# Design review: an antibody Fv against a sigma-70 region 4 domain protein

The starting design is an antibody Fv that sits across a loop and its flanking helices in an RNA polymerase sigma factor 70 region 4 type 2 domain-containing protein from a Candidatus Woesearchaeota archaeon. Nothing here has been assayed; all structures and effects on binding are model predictions.

Target sequence: MMESESAKIISWFNGLSKEHKLQLVSYFIDELKRLHEVTEQEILGKKEAAIPAGIFDSDTLSSLEAIVKYLKETQKLRFAKIAKLLNRSSKTIWATYHNAVKKMPSSFGFVSSNILIPVSAFSNRSFSTLESLVGFIKDLDYSNHEVALMLRLDDSTIWTIYDRVKRKRGMKH

Starting design: VH: QVQLVQSGAEVKKPGASVKVSCKAFGYIDLNYRTHWVRQAPGQGLEWVGWIILATGDTNYAQKFQGRVTMTRDTSISTAYMELSRLRSDDTAVYYCARREFGEGDREIWGQGTMVTVSS VL: DIQMTQSPSSVSASVGDRVTIACRASESVFDEVNWYQQRPGKAPQLLIYAADDLASGVPSRFSGSGSGTDFTLTINSLQPEDFATYYCQQYNYDPRTFGGGTKLEIK

Here is the predicted structure of the unmutated complex.
């Protein structure tokens, strides 16, 4: 009975125009947020705002510029929220965003999400944005070479950055 | 304490397939890689590949490409390695291993699964 | 593929001796070398990672050194429980590759 009803609903939805599908999905997302006090990330099966590593596959934007642009344009967050999440001033976030748009006016297109990095990984100001990024990915058992390919950097650069991360963590002298 | 427990020994004929399981007991972070490594009797260690349980992403050594398939079931924290078109030189102990921190604080190996390929 | 050339293939030594095992990569792997100990009939155990970092719970008589292509495992004051086979492994490039192993026999 319930599976039969779900199949009817899905068939009806599949028959809608693209525009009507988008409008209906947007409506349901908004209603879930209102009725159940859930975030869009929770609706999509995510518990925290996350950054797909694919946004860093470019030599155009700095790591922080890519993060801020992604959070602003793709996740639709307000500058004040981004500032709070990244533990940075709203002035810094605003300036970073505008520099990012000057360098890359178009929004991110399709982005691979093989690695999702929680935004909280970038909130510790003892580490630079790049140090936090490299540290997080390296902790997942990725080699210097693999990280270098992801970030479009040299293997030796990743080695140097990760050595600095280990020293800051108190794991090397 | 995390433990990796592998399936029991297997005896196979040439041309058959074998599927080895590796179940994690205790909490694991599914975003960390599970590696498969084999060791023929009296021989050294050979890396077969890795799988990320969270995404199903894999990477295989070229030697095994086309014959190995790594899969997982995240609901039971289990990785699988299937090796097809078995040959006598596939006779080995097959290990799974995980390192949950890049610093090497927690590297855990399964007990090994003996796969014997004989006519 | 990165070839890891390990030497010697075997060594006999007495308790209390200092033993050095070498490993050479066919090209630079930076510091991305593990050292493993494998006792007969057991799974390998990590001793050293990142060329010179001691894994948790490993005795301080074990140490690693090197970067680039040349790496060394040193065991100071050899103990009876150190009878095992030792492997280096590079993990900078896939496929991750092991050295041929060094069998340490205690006289």
């Amino acid at each position: 009975m319930m599976e039969s009803e779900s199949a009817k609903i899905i068939s009806w939805f599949n028959g809608l125009s693209k525009e009507h599908k988008l409008q209906l999905v947007s409506y349901f997302i908004d209603e879930l947020k209102r009725l159940h006090e859930v975030t869009e990330q929770e609706i999509l099966g995510k518990k925290e705002a996350a950054i797909p590593a694919g946004i860093f596959d470019s030599d155009t934007l700095s790591s922080l510029e890519a993060i801020v642009k992604y959070l602003k344009e793709t996740q639709k967050l307000r500058f004040a929220k981004i500032a709070k999440l990244l533990n940075r001033s709203s002035k810094t976030i605003w300036a970073t965003y505008h520099n990012a748009v000057k360098k890359m006016p178009s929004s991110f297109g399709f982005v691979s999400s093989n690695i999702l990095i929680p935004v909280s990984a970038f909130s510790n100001r003892s580490f630079s944005t790049l140090e936090s990024l490299v540290g997080f990915i390296k902790d997942l058992d990725y080699s210097n070479h693999e990280v270098a390919l992801m970030l479009r950097l040299d293997d030796s650069t990743i080695w140097t950055i990760y050595d600095r991360v280990k020293r800051k963590r108190g794991m090397k002298h | 304490q995390v433990q990796l427990v592998q399936s029991g020994a297997e005896v196979k004929k040439p041309g058959a397939s074998v599927k080895v399981s590796c179940k994690a007991f205790g909490y694991i972070d599914l975003n960390y890689r599970t590696h498969w490594v084999r060791q023929a009797p009296g021989q050294g260690l050979e890396w077969v590949g890795w799988i990320i349980l969270a995404t199903g992403d894999t990477n295989y050594a070229q030697k095994f490409q086309g014959r190995v398939t790594m899969t997982r079931d995240t609901s039971i924290s289990t990785a699988y390695m299937e090796l097809s078109r078995l040959r006598s030189d596939d006779t080995a102990v097959y290990y799974c291993a995980r390192r949950e921190f890049g610093e090497g604080d927690r590297e855990i190996w399964g007990q090994g699964t003996m796969v014997t390929v004989s006519s | 593929d990165i070839q890891m050339t390990q030497s010697p293939s075997s060594v006999s030594a007495s308790v209390g001796d200092r033993v050095t095992i070498a490993c050479r990569a066919s090209e630079s792997v930076f510091d991305e070398v593990n050292w493993y100990q494998q006792r007969p009939g057991k799974a390998p155990q990590l001793l050293i990672y990142a060329a010179d970092d001691l894994a948790s719970g490993v005795p301080s008589r074990f140490s690693g050194s090197g970067s680039g292509t040349d790496f060394t495992l040193t065991i100071n004051s050899l103990q009876p429980e150190d009878f095992a086979t030792y492997y280096c492994q590079q993990y900078n490039y896939d496929p991750r590759t092991f050295g041929g192993g060094t069998k340490l026999e205690i006289k």

Numbering is sequential along each chain, and heavy and light always denote the binder. Heavy Tyr32, Arg33 and His35, with light Arg96, gather around target Asp139 to Tyr142. Light Glu32 meets target Lys138, Ser143 and Asn144, light Asn92 and Tyr93 lie by target His145, and light Phe30 and Asp31 rest against target Trp159. Each variant is compared with its parent, the best design so far.

## Variant 1

When heavy Arg33→Phe + Asp57→Leu is introduced into the starting design, predicted binding is greatly weakened. Heavy Arg33 hydrogen-bonds to the target's Asp141 backbone, lies against its Tyr142 and forms a salt bridge with its Glu146, whereas heavy Asp57 only grazes target Asn114. The variant cannot be placed reliably. Phenylalanine's lack of charge and hydrogen-bond donors is a plausible cause, though the mutations are not separated.

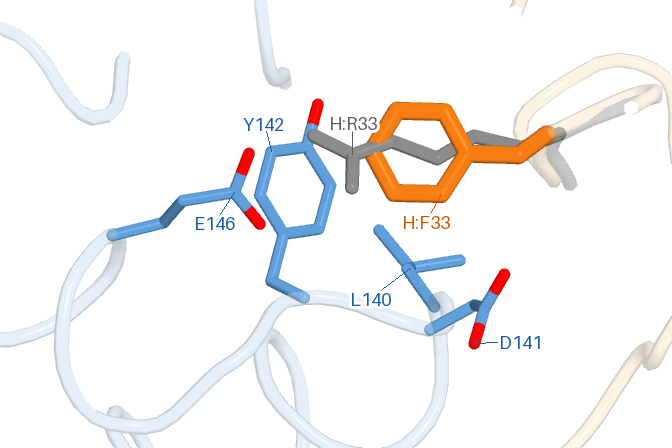
Heavy Arg33→Phe overlaid on the parent's pose, with the old side chain gray, the new one orange, and target Asp141, Tyr142 and Glu146 blue. These views use one predicted model apiece and draw its polar contacts as dashes; only those that persist from model to model count as bonds in the text.

## Variant 2

The binder is modified through light Phe30→Ile, and its predicted affinity rises. Both side chains touch target Asp155, Ser156 and Trp159. Elsewhere, heavy Asp57 settles against target Asn114 and light Ser67 leaves target Trp159. The smaller, branched side chain may fit this helix better, but the contacts offer no clear explanation. This variant becomes the parent.

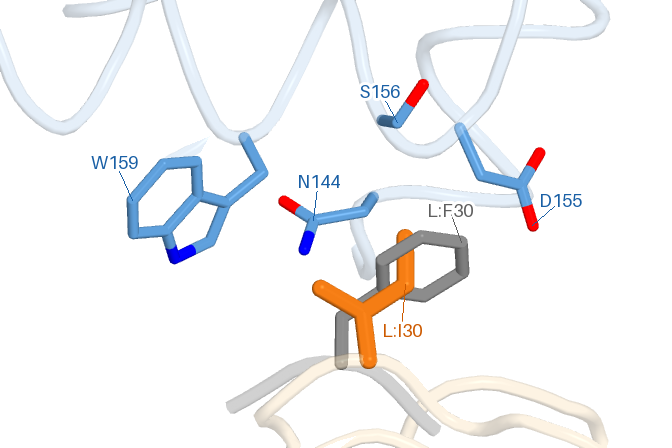
Light Phe30→Ile beside target Asp155, Ser156 and Trp159.

## Variant 3

The model estimates that light Ile30→Met + Asn92→Arg leaves binding about the same. Methionine keeps target Asp155 and Trp159 but loses Ser156. Arginine replaces a hydrogen bond to target Asp155 with a salt bridge and gives up the bond to the target's His145 backbone. Gains and losses may cancel, and the parent stays.

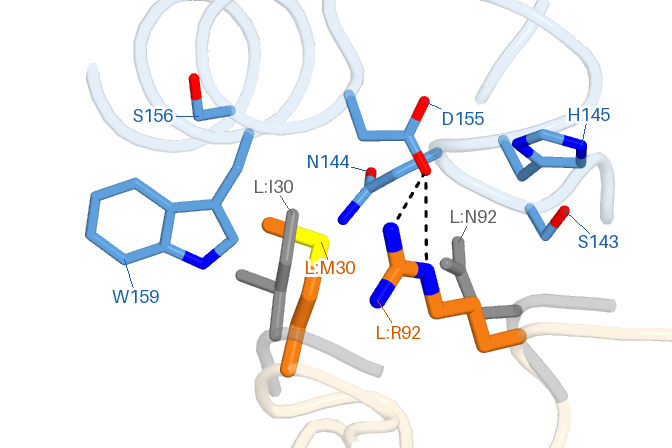
Light Ile30→Met + Asn92→Arg near target His145, Asp155, Ser156 and Trp159.

## Variant 4

Heavy Asn31→Gln + light Asn92→Gly is expected to improve binding. Heavy Asn31 hardly reaches target Leu140, while the longer glutamine lies against target Leu116 and Leu140 and hydrogen-bonds to the Leu116 backbone. Light Gly92 keeps the backbone bond to target Ser143 but drops those to His145 and Asp155. The pose shifts: light Tyr93 now bonds to target Asp155, and heavy Phe101 leaves target Asp139. Neither mutation can be credited alone, and both carry forward.

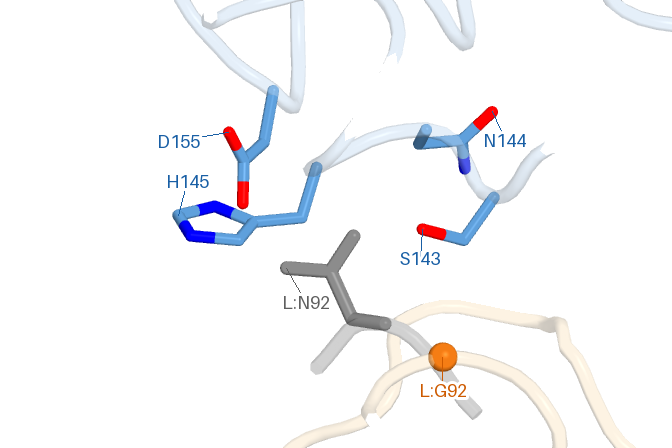
Light Asn92→Gly beside target Ser143, His145 and Asp155.

## Variant 5

When heavy Arg33→Leu + Asp57→Tyr enters the parent, modelled binding is much weaker. Leucine rests against target Asp141 and Tyr142 without arginine's hydrogen bond or salt bridge, and tyrosine trades a hydrogen bond to target Asn114 for packing. Light Arg96 picks up target Glu146, apparently too little to offset the lost polar contacts.

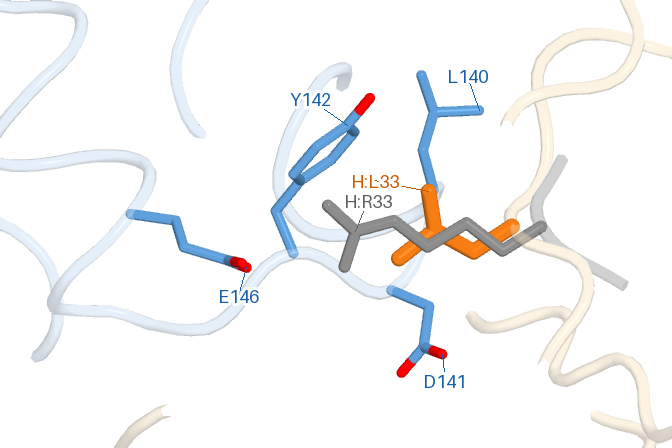
Heavy Arg33→Leu near target Asp141, Tyr142 and Glu146.

## Variant 6

With heavy Arg33→Pro + light Asp94→Asn, computed affinity falls steeply. Asparagine removes a negative charge near target Glu146, which should help in principle, but proline cannot make arginine's polar contacts and may distort the heavy-chain loop. No dependable pose emerges to check either idea.

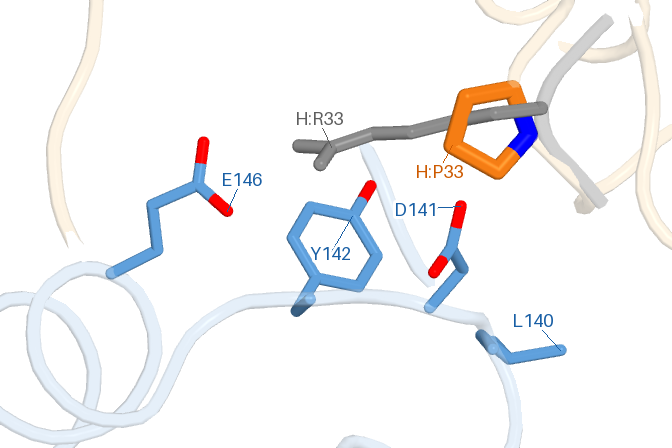
Heavy Arg33→Pro with target Asp141, Tyr142 and Glu146.

## Variant 7

The model estimates that heavy Arg33→Tyr sharply diminishes binding. The pose is uncertain, but this single mutation ties the loss to heavy position 33. As with phenylalanine, leucine and proline, the likely problem is the missing positive, hydrogen-bonding group beside target Asp141 and Glu146.

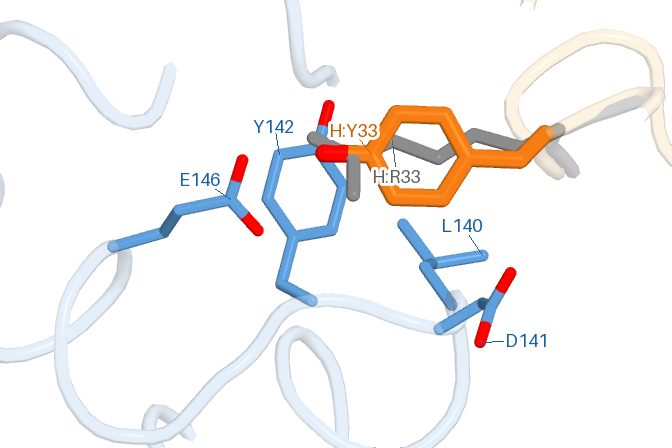
Heavy Arg33→Tyr overlaid on the parent's pose, near target Asp141, Tyr142 and Glu146.

## Variant 8

Heavy Arg33→Phe + light Glu32→Gln is expected to weaken binding severely. Phenylalanine touches target Asp141 and Tyr142 but makes no polar contacts, and glutamine reduces the salt bridge with target Lys138 to a hydrogen bond. Heavy His35 also loses its bond to target Asp141. Light Arg96 again pairs with target Glu146, seemingly without making up the loss.

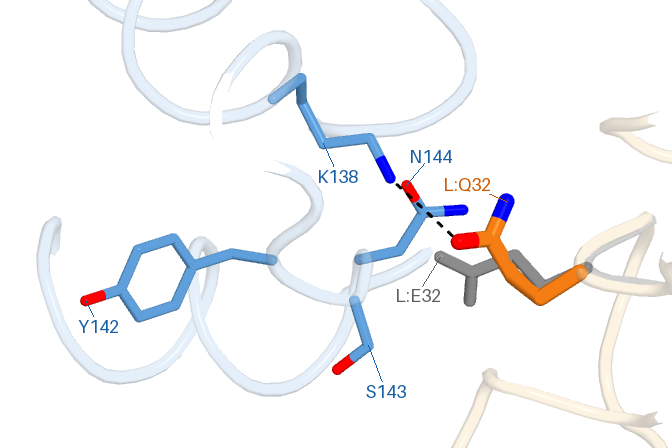
Light Glu32→Gln beside target Lys138, Ser143 and Asn144.

## Variant 9

When light Glu32→Trp + Arg96→Asn is introduced, predicted binding is far weaker. In the parent, light Glu32 pairs with target Lys138 and hydrogen-bonds to target Asn144, while light Arg96 holds both the side chain and backbone of target Asp141. The variant has no trustworthy pose, so lost charges and added bulk remain only possible causes.

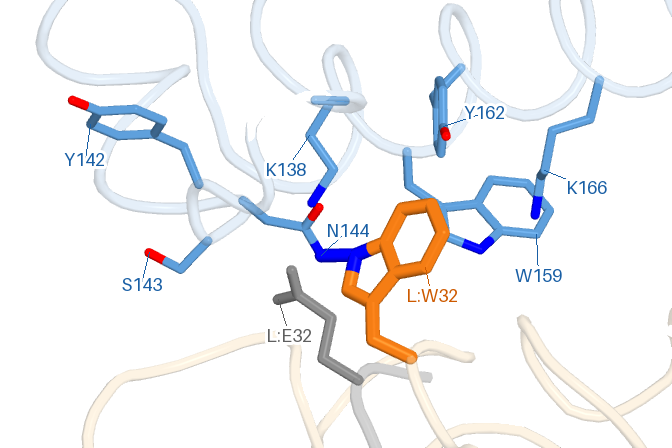
Light Glu32→Trp with target Lys138, Asn144, Trp159 and Tyr162.

## Variant 10

The parent is modified through light Glu32→Phe + Arg96→Lys, and its predicted affinity drops sharply. Lysine keeps the positive charge, though not arginine's forked hydrogen-bonding group, and phenylalanine offers target Lys138 no opposite charge. With the pose unresolved, the share of each is unknown.

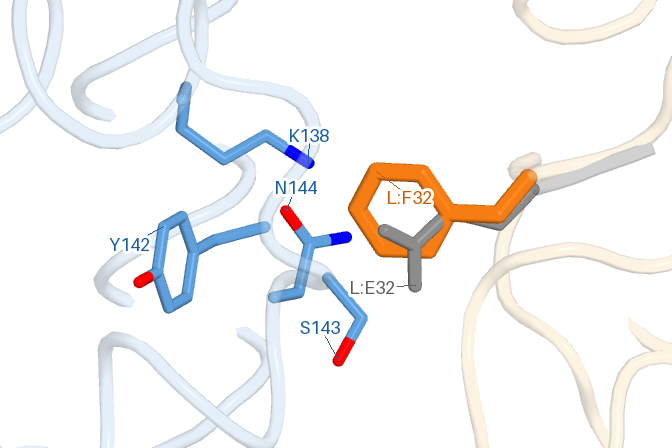
Light Glu32→Phe overlaid on the parent's pose, near target Lys138, Ser143 and Asn144.

## Variant 11

The model estimates that light Glu32→Gly greatly diminishes binding. Glycine makes no lasting contact, and a new hydrogen bond from light Asp31 to target Asn144 does not compensate. This isolates the glutamate, whose charge and reach probably both matter beside target Lys138 and Asn144. Variant 4 remains the parent.

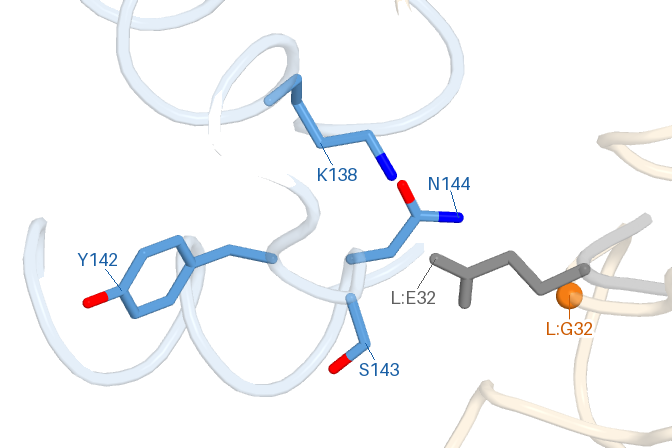
Light Glu32→Gly beside target Lys138, Ser143 and Asn144.

## Variant 12

Heavy Tyr32→Gln + Asp105→Leu is expected to improve binding. In the parent, the tyrosine only leans on target Asp139 and Leu140; glutamine keeps the latter contact and hydrogen-bonds to the former's backbone. Heavy Phe101 also returns to target Asp139. Heavy position 105 has no stable target contact before or after, though it could act indirectly. Both mutations carry forward.

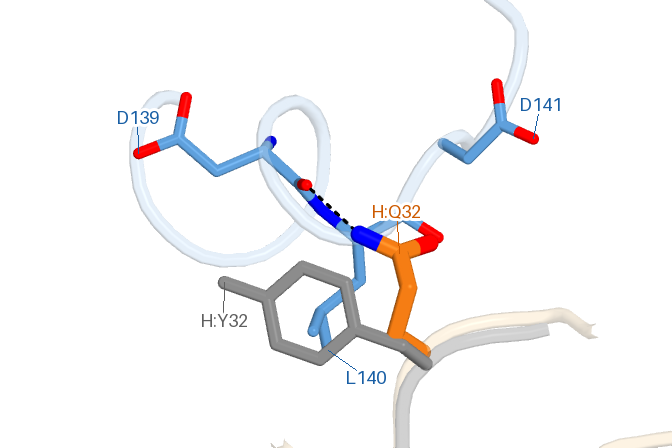
Heavy Tyr32→Gln near target Asp139, Leu140 and Asp141.

## Variant 13

When heavy Gln31→Gly + Thr55→Arg is introduced, predicted binding is weakened. Arginine adds hydrogen bonds and packing along target Ser112 to Asn114. Glycine bonds through its backbone to target Tyr142 but abandons Leu116 and Leu140, and heavy Gln32 loses its bond to target Asp139. The new contacts may be worth less than those surrendered, and the parent stays.

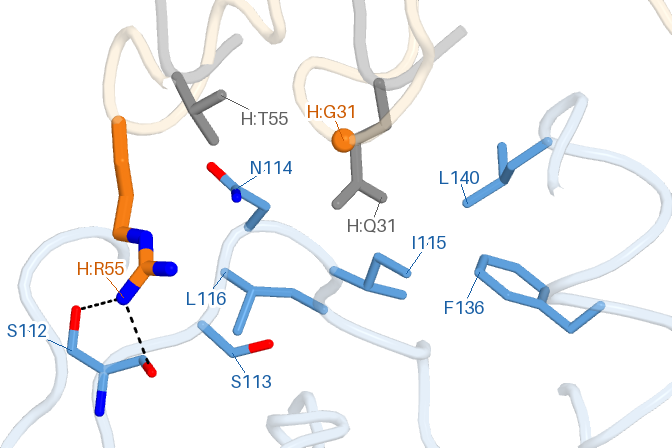
Heavy Gln31→Gly + Thr55→Arg with target Ser112, Asn114, Leu116 and Leu140.

## Variant 14

With light Tyr91→Lys + Tyr93→Phe, computed affinity holds about steady. Lysine exchanges a glancing contact with target Ser143 for a salt bridge to target Asp141. Phenylalanine stays against target His145 but lacks the hydroxyl that bonds to target Asp155. The effects may offset each other, and neither mutation is kept.

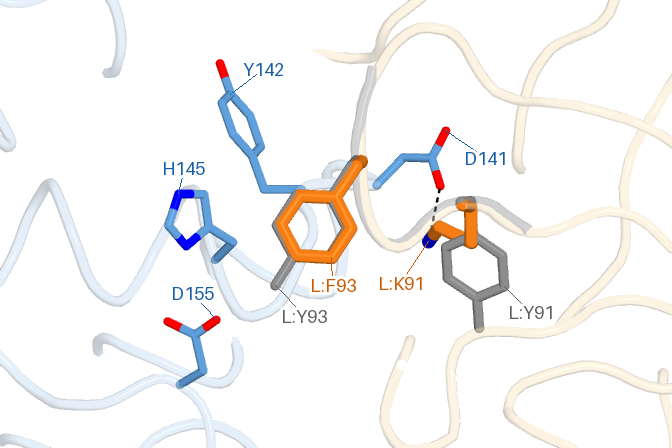
Light Tyr91→Lys + Tyr93→Phe near target Asp141, His145 and Asp155.

## The final design

Variant 12 ranks best, with a confidently modelled interface and predicted binding far better than the start. It carries heavy Asn31→Gln + Tyr32→Gln + Asp105→Leu and light Phe30→Ile + Asn92→Gly.

Final sequence: VH: QVQLVQSGAEVKKPGASVKVSCKAFGYIDLQQRTHWVRQAPGQGLEWVGWIILATGDTNYAQKFQGRVTMTRDTSISTAYMELSRLRSDDTAVYYCARREFGEGLREIWGQGTMVTVSS VL: DIQMTQSPSSVSASVGDRVTIACRASESVIDEVNWYQQRPGKAPQLLIYAADDLASGVPSRFSGSGSGTDFTLTINSLQPEDFATYYCQQYGYDPRTFGGGTKLEIK

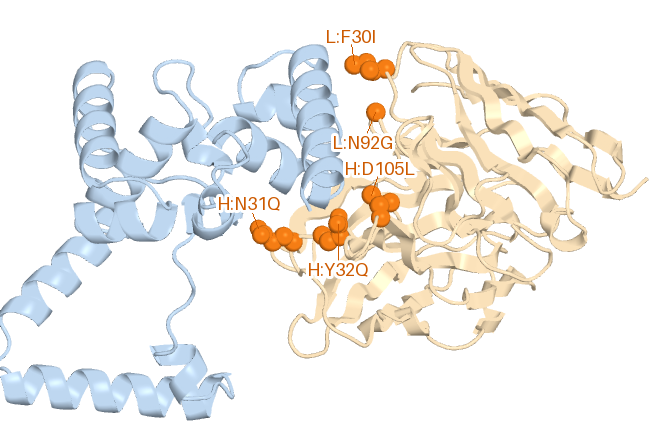
The final complex, with the target pale blue, the binder pale orange and side chains that differ from the start as orange spheres.

## What this target wants

The predictions favor matched charges along target Lys138 to Glu146. Support is clearest for arginine at heavy 33, facing target Asp141 and Glu146, and glutamate at light 32, facing target Lys138 and Asn144. Light Arg96 also looks worth keeping against target Asp141, although it is only ever mutated alongside light Glu32.

Around this core, the predictions prefer isoleucine to phenylalanine at light 30, against target Trp159. They also favor glutamines at heavy 31 and 32 that reach the target backbone, though that evidence comes from paired mutations. They argue against replacing the core charges with aromatic, aliphatic or very small residues, and against assuming that an extra salt bridge or hydrogen bond helps when existing contacts are lost with it.